The site on bacterial small ribosomal subunit protein uS9 posed a problem of mixed chemistry: its largely helical surface set isoleucines and leucines among lysines, arginines and glutamates. A binder had to cover the hydrocarbon while accommodating the neighboring charges. All structures, gains, losses and unchanged outcomes described here were estimated by computation, not measured.

Target sequence: MEKTNALGRRKEATARVNILHGEGSGKFTINGEDYKKYFPQGIYQLIIEQPFKILGLEGRYDFTANTRGGGVKGQAEAIRLGISRALIAINPEYRSLLKKSGLLTRDPRVVERKKPGKKKARKSFQFSKR

Starting nanobody: QVQLQESGGGLVQAGGSLRLSCAASGTLSNILFEGWYRQAPGKEREFVAAIFSNGDTDYADSVKGRFTISRDNAKNTVYLQMNSLKPEDTAVYYCAVIKIGRDYLDLKAYWGQGTQVTVSS

Co-folded model of the target and the binder:
């Protein structure tokens, strides 16, 4: 496995992610800065770390990302999606766990809002065709 | 907060079987999946198996067909049945619980202390 590139998007944010192979030190760089400087709030740092945590790969890879657009939260989510896609390109075996964990979708858990006046008719979609 | 207690590790001959257990306690709502990871000496931790809250399972290719993950919801316990064990399965096995918050932005991982599995040739 060599270098691996992937794109992620969330709302108006986009990110191009490059994961570096070989033994990394867990060094993450975003728009030329260390990721903790780019995202000083810890929650966004945690978002970026999640694909590695789910796969048990903490400390194994370095990555760089170039991101633009959207707000800080959207950018962190776009980077997470890009990381997830790049890890799958490194090892396709990772796809199933990441997909089932919701890291391969732009909007993993936000279903349509539950509105009191409209909700009663929405359950016609069945999981039986899964 | 989730507390995890593994058991069932030990020494076994190649070709043999073991069943690992992971008893979970604490706040067990909003679990995305429960799983097993392992770390052999001199190697990095790797994913082994997962069981999701909807019952779906997932396995590393190296263990497919030999290991089976299952869950007993009444006991809040996840099992890993390991058959046809090979020396390369020797590792410390860790159970984990991945919980979700209100959305996927808030994933939290809880880990057990690990249980040693040694497979002799």
């Amino acid at each position: 496995m060599e270098k691996t590139n992937a794109l992620g998007r969330r709302k108006e944010a986009t990110a191009r992610v490059n994961i570096l192979h070989g033994e990394g030190s867990g060094k993450f760089t975003i728009n030329g800065e260390d990721y903790k400087k780019y995202f000083p709030q810890g929650i966004y740092q945690l978002i970026i770390e999640q694909p590695f945590k789910i796969l048990g790969l903490e400390g194994r890879y370095d990555f760089t990302a170039n991101t633009r657009g959207g707000g800080v939260k959207g950018q962190a989510e776009a980077i997470r999606l890009g990381i997830s896609r790049a890890l799958i390109a490194i090892n396709p075996e990772y796809r199933s766990l990441l997909k089932k964990s919701g890291l391969l979708t732009r909007d993993p858990r936000v279903v349509e809002r539950k509105k009191p006046g409209k909700k009663k008719a929405r359950k016609s979609f069945q999981f039986s065709k899964r | 907060q989730v507390q995890l207690q593994e058991s069932g590790g030990g020494l076994v001959q190649a070709g043999g079987s073991l069943r690992l257990s992971c008893a979970a306690s604490g706040t067990l709502s909003n679990i995305l999946f429960e799983g097993w990871y392992r770390q052999a000496p001199g190697k990095e931790r790797e994913f082994v198996a997962a069981i999701f809250s909807n019952g779906d399972t997932d396995y590393a290719d190296s263990v497919k067909g030999r290991f089976t993950i299952s869950r007993d919801n009444a006991k809040n316990t996840v099992y890993l049945q390991m058959n046809s064990l090979k020396p390369e399965d020797t590792a410390v096995y860790y159970c984990a619980v991945i919980k979700i918050g209100r959305d996927y932005l808030d994933l939290k991982a809880y880990w057990g202390q690990g249980t040693q599995v040694t497979v002799s040739s």

Residues were numbered sequentially along each chain, not by an antibody scheme. All mutations were in the nanobody, and each design was compared with its parent, the best design up to that point.

## Design 1: Asn30Arg/Leu105Pro

Asn30 in CDR1 had no stable target contact, while Leu105 in CDR3 lay against target Ile47 and Glu77 and made a backbone hydrogen bond to Gln50. The design strongly outperformed the starting nanobody in silico and became the parent. Arg30 remained unengaged; Pro105 kept the bond and covered Ile43 and Ile47. Proline may have stiffened the loop over this hydrophobic patch, although the two mutations were not separated here.

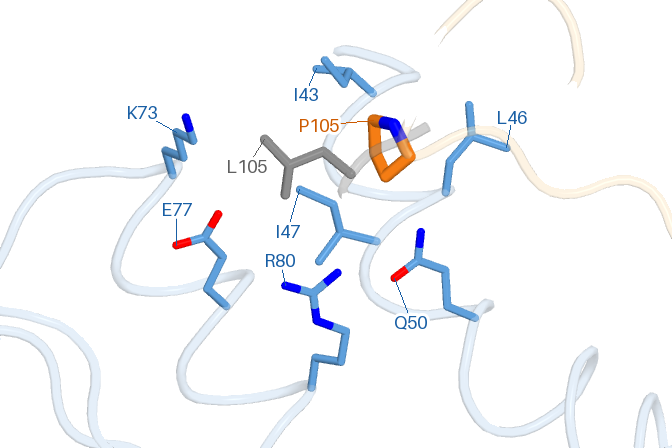
Leu105Pro near target Ile43, Ile47, Gln50 and Glu77, with the old side chain gray, the new one orange and target residues blue. These views use one predicted model apiece and draw its polar contacts as dashes; some don't hold up in repeat predictions, and the text doesn't count them.

## Design 2: Pro105Arg

Pro105 rested on target Ile43 and Ile47. Replacing it with arginine was predicted to be harmful. The pose shifted, and Arg105 left Ile43 and approached target Lys73, where like charges probably repelled.

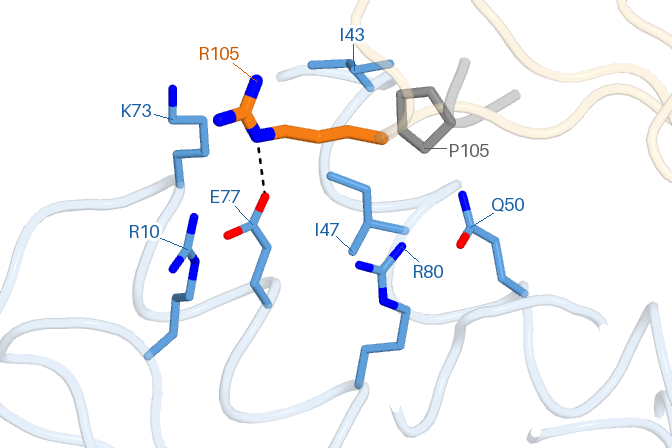
Pro105Arg with target Ile43, Ile47, Gln50 and Lys73.

## Design 3: Ile31Val/Asp58Ser

Ile31 in CDR1 lacked a lasting contact; Asp58 in CDR2 hydrogen-bonded to target Ser96 and the Leu97 backbone and formed a salt bridge with Lys100. The calculation favored the pair, which was carried forward. Val31 was also unengaged, while Ser58 gave up the salt bridge but added a bond to the Ser96 backbone. In the shifted pose, binder Tyr37, Tyr59 and Ala60 gained contacts with target Leu97, Ser96 and Glu93, respectively. The smaller serine possibly allowed closer seating, though neither mutation was tested alone.

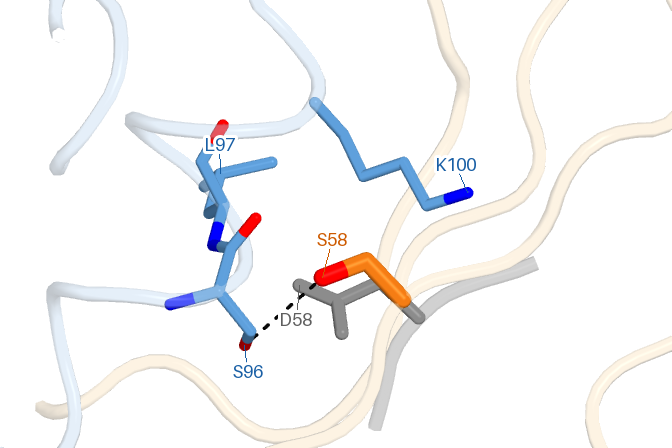
Asp58Ser with target Ser96, Leu97 and Lys100.

## Design 4: Phe52Val/Tyr59Arg

In CDR2, Phe52 covered target Leu97, Lys100 and Ser101, and Tyr59 made a backbone hydrogen bond to Ser96. This design was much less likely to bind, by the model. Val52 only grazed Lys100, and Arg59 held no persistent contact. Valine was probably too short to replace the aromatic ring.

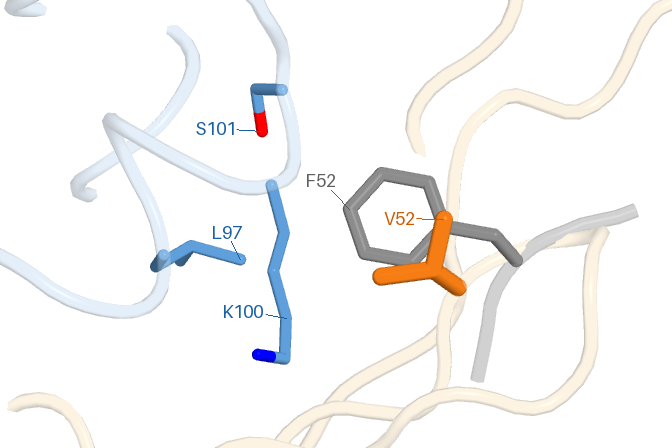
Phe52Val with target Leu97, Lys100 and Ser101.

## Design 5: Tyr59Glu/Pro105Lys

Tyr59 bonded to target Ser96, and Pro105 sat on Ile43 and Ile47. The double mutant underperformed in silico. The pose moved and Glu59 lost the bond, while Lys105 kept both isoleucines but came near target Lys73. Either the lost bond or charge repulsion could have contributed.

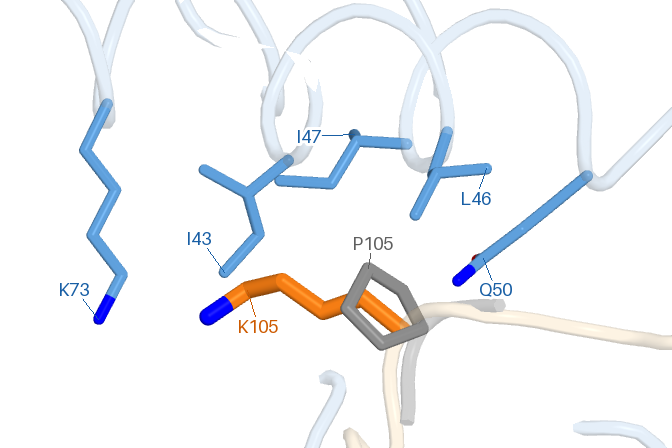
Pro105Lys with target Ile43, Ile47, Gln50 and Lys73.

## Design 6: Leu32Met

Leu32 in CDR1 made no consistent contact in the parent. Methionine was predicted to be helpful, and this design became the new parent. Met32 reached target Ser101, perhaps because its unbranched chain extended farther, and binder Asp56 gained a salt bridge with Lys100.

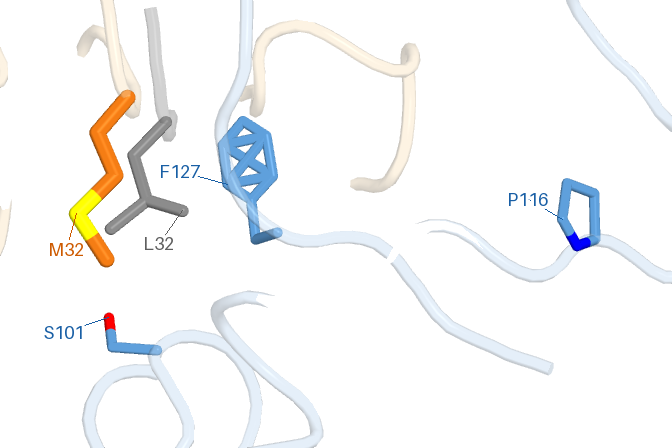
Leu32Met with target Ser101, Pro116 and Phe127.

## Design 7: Pro105Leu

Pro105 contacted target Ile43, Ile47 and Gln50. The calculation disfavored restoring leucine. Leu105 kept the same partners in a shifted pose, so the contacts did not explain the loss. The result suggested that proline had contributed to Design 1, possibly through loop shape.

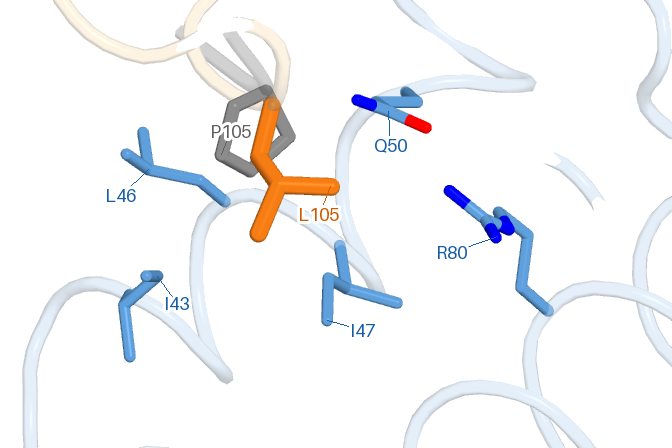
Pro105Leu with target Ile43, Ile47 and Gln50.

## Design 8: Ser53Tyr

Ser53 in CDR2 had no regular partner on the target. Tyrosine was predicted to be harmless but no improvement, and the parent was retained. The pose shifted and Tyr53 touched target Lys114, a peripheral contact that apparently added little.

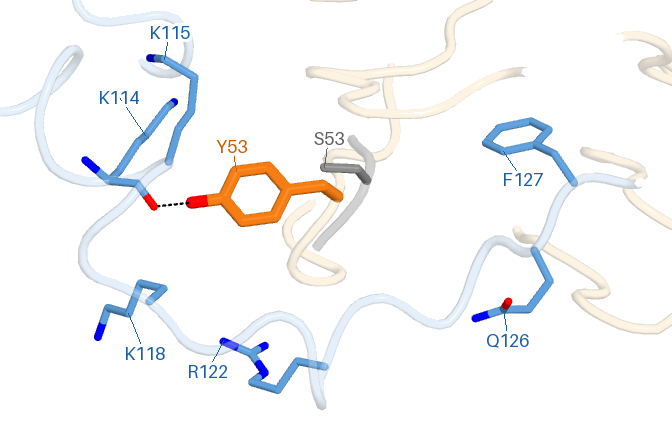
Ser53Tyr with target Lys114, Lys115 and Phe127.

## Design 9: Ser58Ala/Pro105Tyr

Ser58 hydrogen-bonded to target Ser96 and Leu97, while Pro105 covered Ile43 and Ile47. In silico, the design roughly matched the parent and did not replace it. Ala58 traded the bonds for packing against Ser96 and Lys100, and Tyr105 preserved proline's contacts in a shifted pose. Neither serine nor proline therefore seemed indispensable, although opposing effects could have canceled.

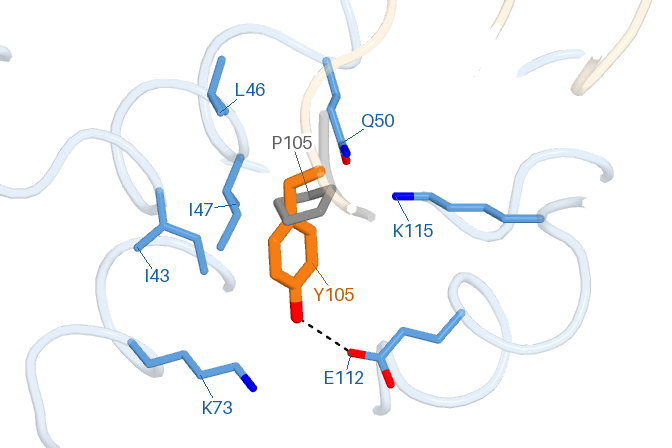
Pro105Tyr with target Ile43, Ile47 and Gln50.

## Design 10: Ser58His/Pro105Ile

These mutations again replaced the serine bonded to target Ser96 and Leu97 and the proline on Ile43 and Ile47. Together they were predicted to be very harmful. Ile105 added a contact with Leu46, but His58 touched only Lys100, and binder Arg45, Phe52 and Ala60 each lost a contact. Histidine may have been too bulky, though isoleucine could have shared responsibility.

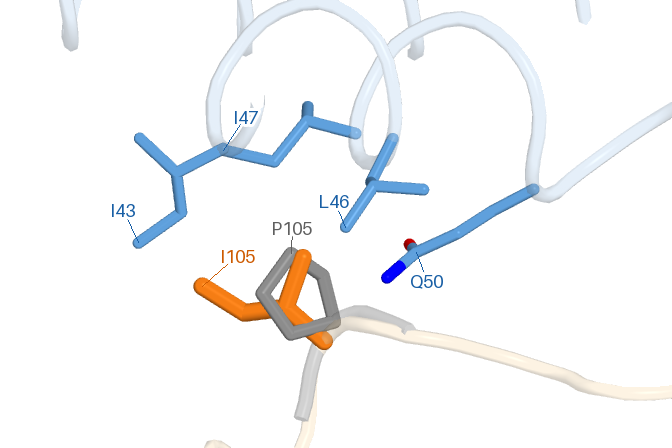
Pro105Ile with target Ile43, Leu46, Ile47 and Gln50.

## Design 11: Ile98Thr

Ile98 in CDR3 only brushed target Lys53. The calculation was indifferent to threonine, and the parent stood. Thr98 and binder Ala109 both lost touch with Lys53, suggesting that these contacts mattered little.

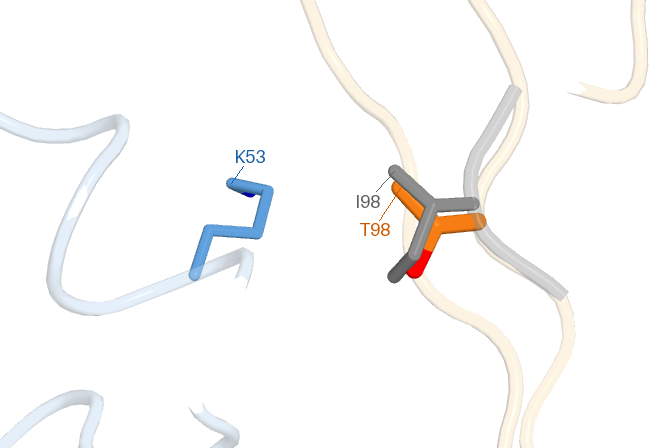
Ile98Thr with target Lys53.

## Design 12: Leu107Gly

Leu107 in CDR3 lay against target Gln50 and Ile54 and made a backbone hydrogen bond to Lys53. With glycine, binding was far less likely, by the model. No reliable pose emerged. Removing the side chain presumably uncovered Ile54 and loosened the loop.

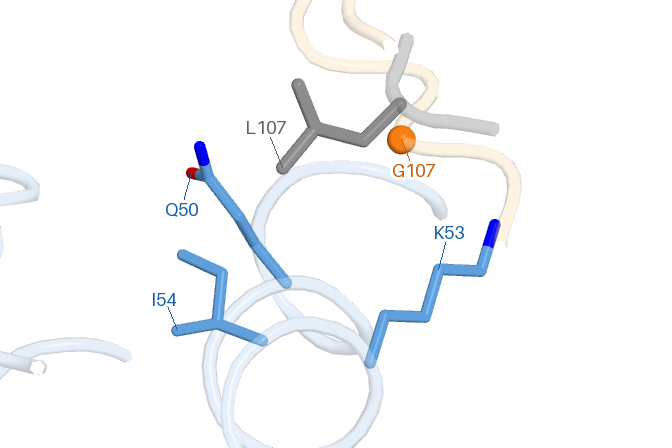
Leu107Gly with target Gln50, Lys53 and Ile54.

## Design 13: Phe33Trp/Ile98Gln

Phe33 in CDR1 bridged target Ile54 and Leu97, whereas Ile98 skimmed Lys53. The calculation strongly disfavored the pair. The nanobody could not be placed with confidence. Since position 98 had tolerated threonine, crowding by tryptophan was the likelier cause, but glutamine was not excluded.

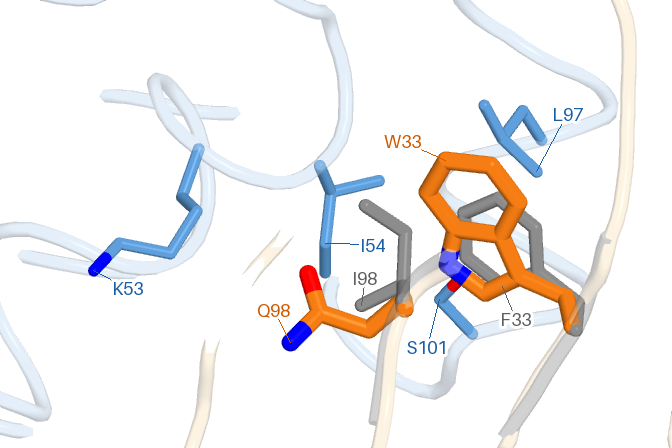
Phe33Trp/Ile98Gln laid onto the parent's pose, with target Lys53, Ile54, Leu97 and Ser101.

## Design 14: Phe33Tyr/Tyr104Gly

Phe33 spanned target Ile54 and Leu97, and Tyr104 in CDR3 leaned on Val111 and Glu112. This design underperformed by a wide margin in silico. In a shifted pose, Tyr33 kept Leu97 but exchanged packing on Ile54 for a hydrogen bond to its backbone, while Gly104 merely grazed Gln50. Lost nonpolar coverage at either position could have been responsible.

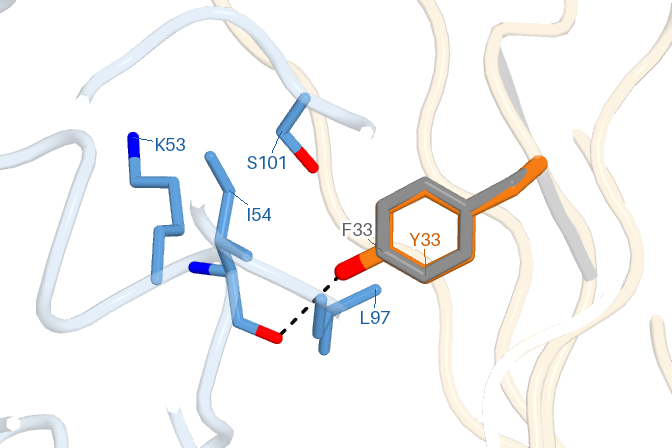
Phe33Tyr with target Ile54, Leu97 and Ser101.

## Design 15: Ser58Gln/Asp106Glu

Ser58 bonded to target Ser96 and Leu97, and Asp106 in CDR3 touched Leu46. The combination was predicted to be harmful. Glu106 kept its contact, but Gln58, like histidine earlier, reached only Lys100. This again hinted at limited room at position 58, without isolating it.

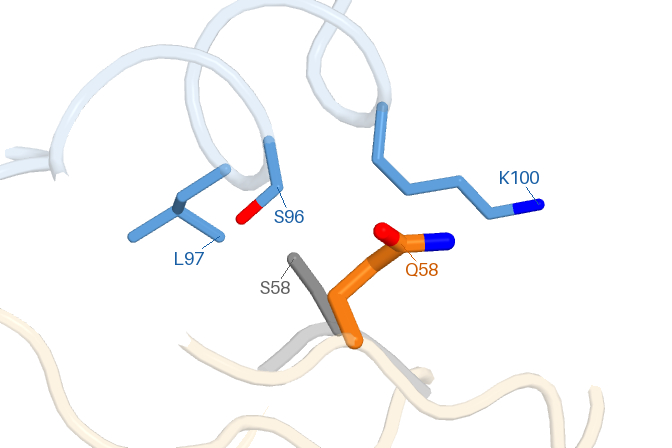
Ser58Gln with target Ser96, Leu97 and Lys100.

## Design 16: Met32Phe/Tyr59Arg

Met32 rested on target Ser101, and Tyr59 bonded through its backbone to Ser96. By the model, the design was about as likely to bind as the parent, which was kept. Both contacts survived, the latter presumably because it required no particular side chain. This tolerance of Arg59 pointed to Phe52Val as the likelier liability in Design 4.

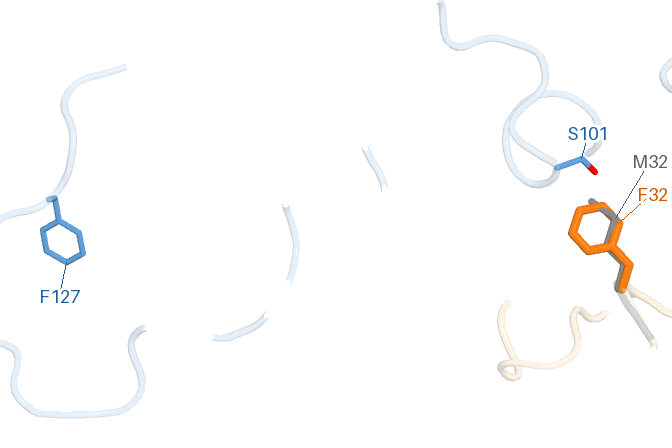
Met32Phe with target Ser101 and Phe127.

## Design 17: Met32Asn/Pro105Trp

Met32 contacted target Ser101, and Pro105 covered Ile43 and Ile47. The pair was heavily disfavored by the calculation. Trp105 kept proline's partners, but Asn32 lost Ser101 and binder Tyr37 left target Leu97. Asparagine may have been too short and polar, or tryptophan too large.

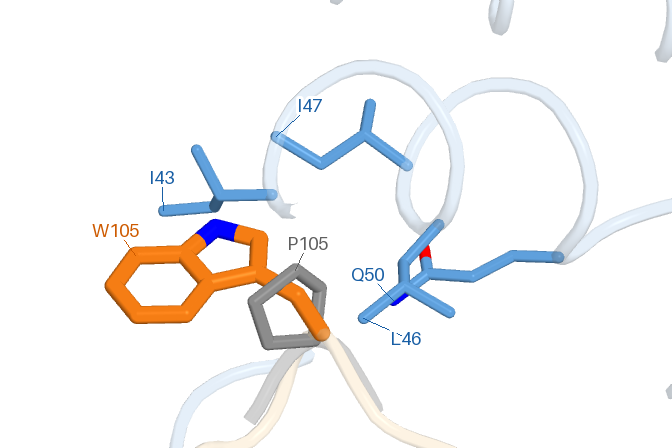
Pro105Trp with target Ile43, Ile47 and Gln50.

## The resulting nanobody and its site

Design 6, carrying Asn30Arg/Ile31Val/Leu32Met/Asp58Ser/Leu105Pro, was the best overall. It far outperformed the starting nanobody in silico, and its interface was predicted with confidence.

Final sequence: QVQLQESGGGLVQAGGSLRLSCAASGTLSRVMFEGWYRQAPGKEREFVAAIFSNGDTSYADSVKGRFTISRDNAKNTVYLQMNSLKPEDTAVYYCAVIKIGRDYPDLKAYWGQGTQVTVSS

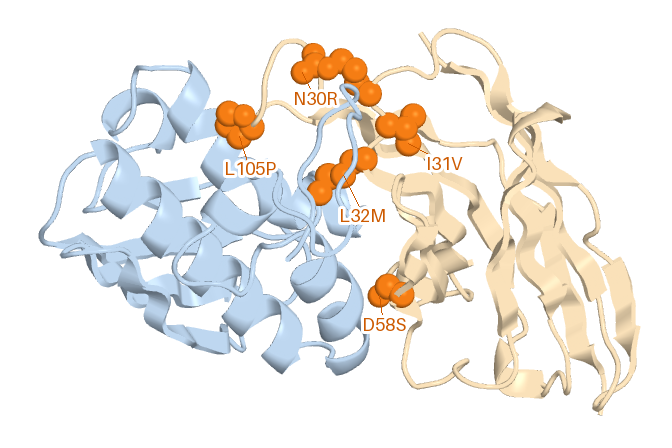
The final complex, with the target pale blue, the binder pale orange and side chains differing from the start as orange spheres.

The predictions favored hydrophobic coverage of target Ile54 and Leu97 by binder Phe33, Phe52 and Leu107, supported by framework Tyr37 and Phe47. Near target Ile43 and Ile47 they favored proline at binder position 105, with tyrosine tolerated alongside Ala58. Position 58 appeared to suit a small residue against target Ser96, and position 32 methionine or phenylalanine against Ser101. Binder Tyr104 covered target Val111 and Glu112, while Glu44 and Asp56 paired with target Arg60 and Lys100.

The predictions argued against positive charge at position 105, near target Lys73, and against glycine at 107. Less certainly, because these mutations came in pairs, they disfavored histidine or glutamine at 58, smaller residues at 52 or 104, asparagine at 32, and enlarging Phe33.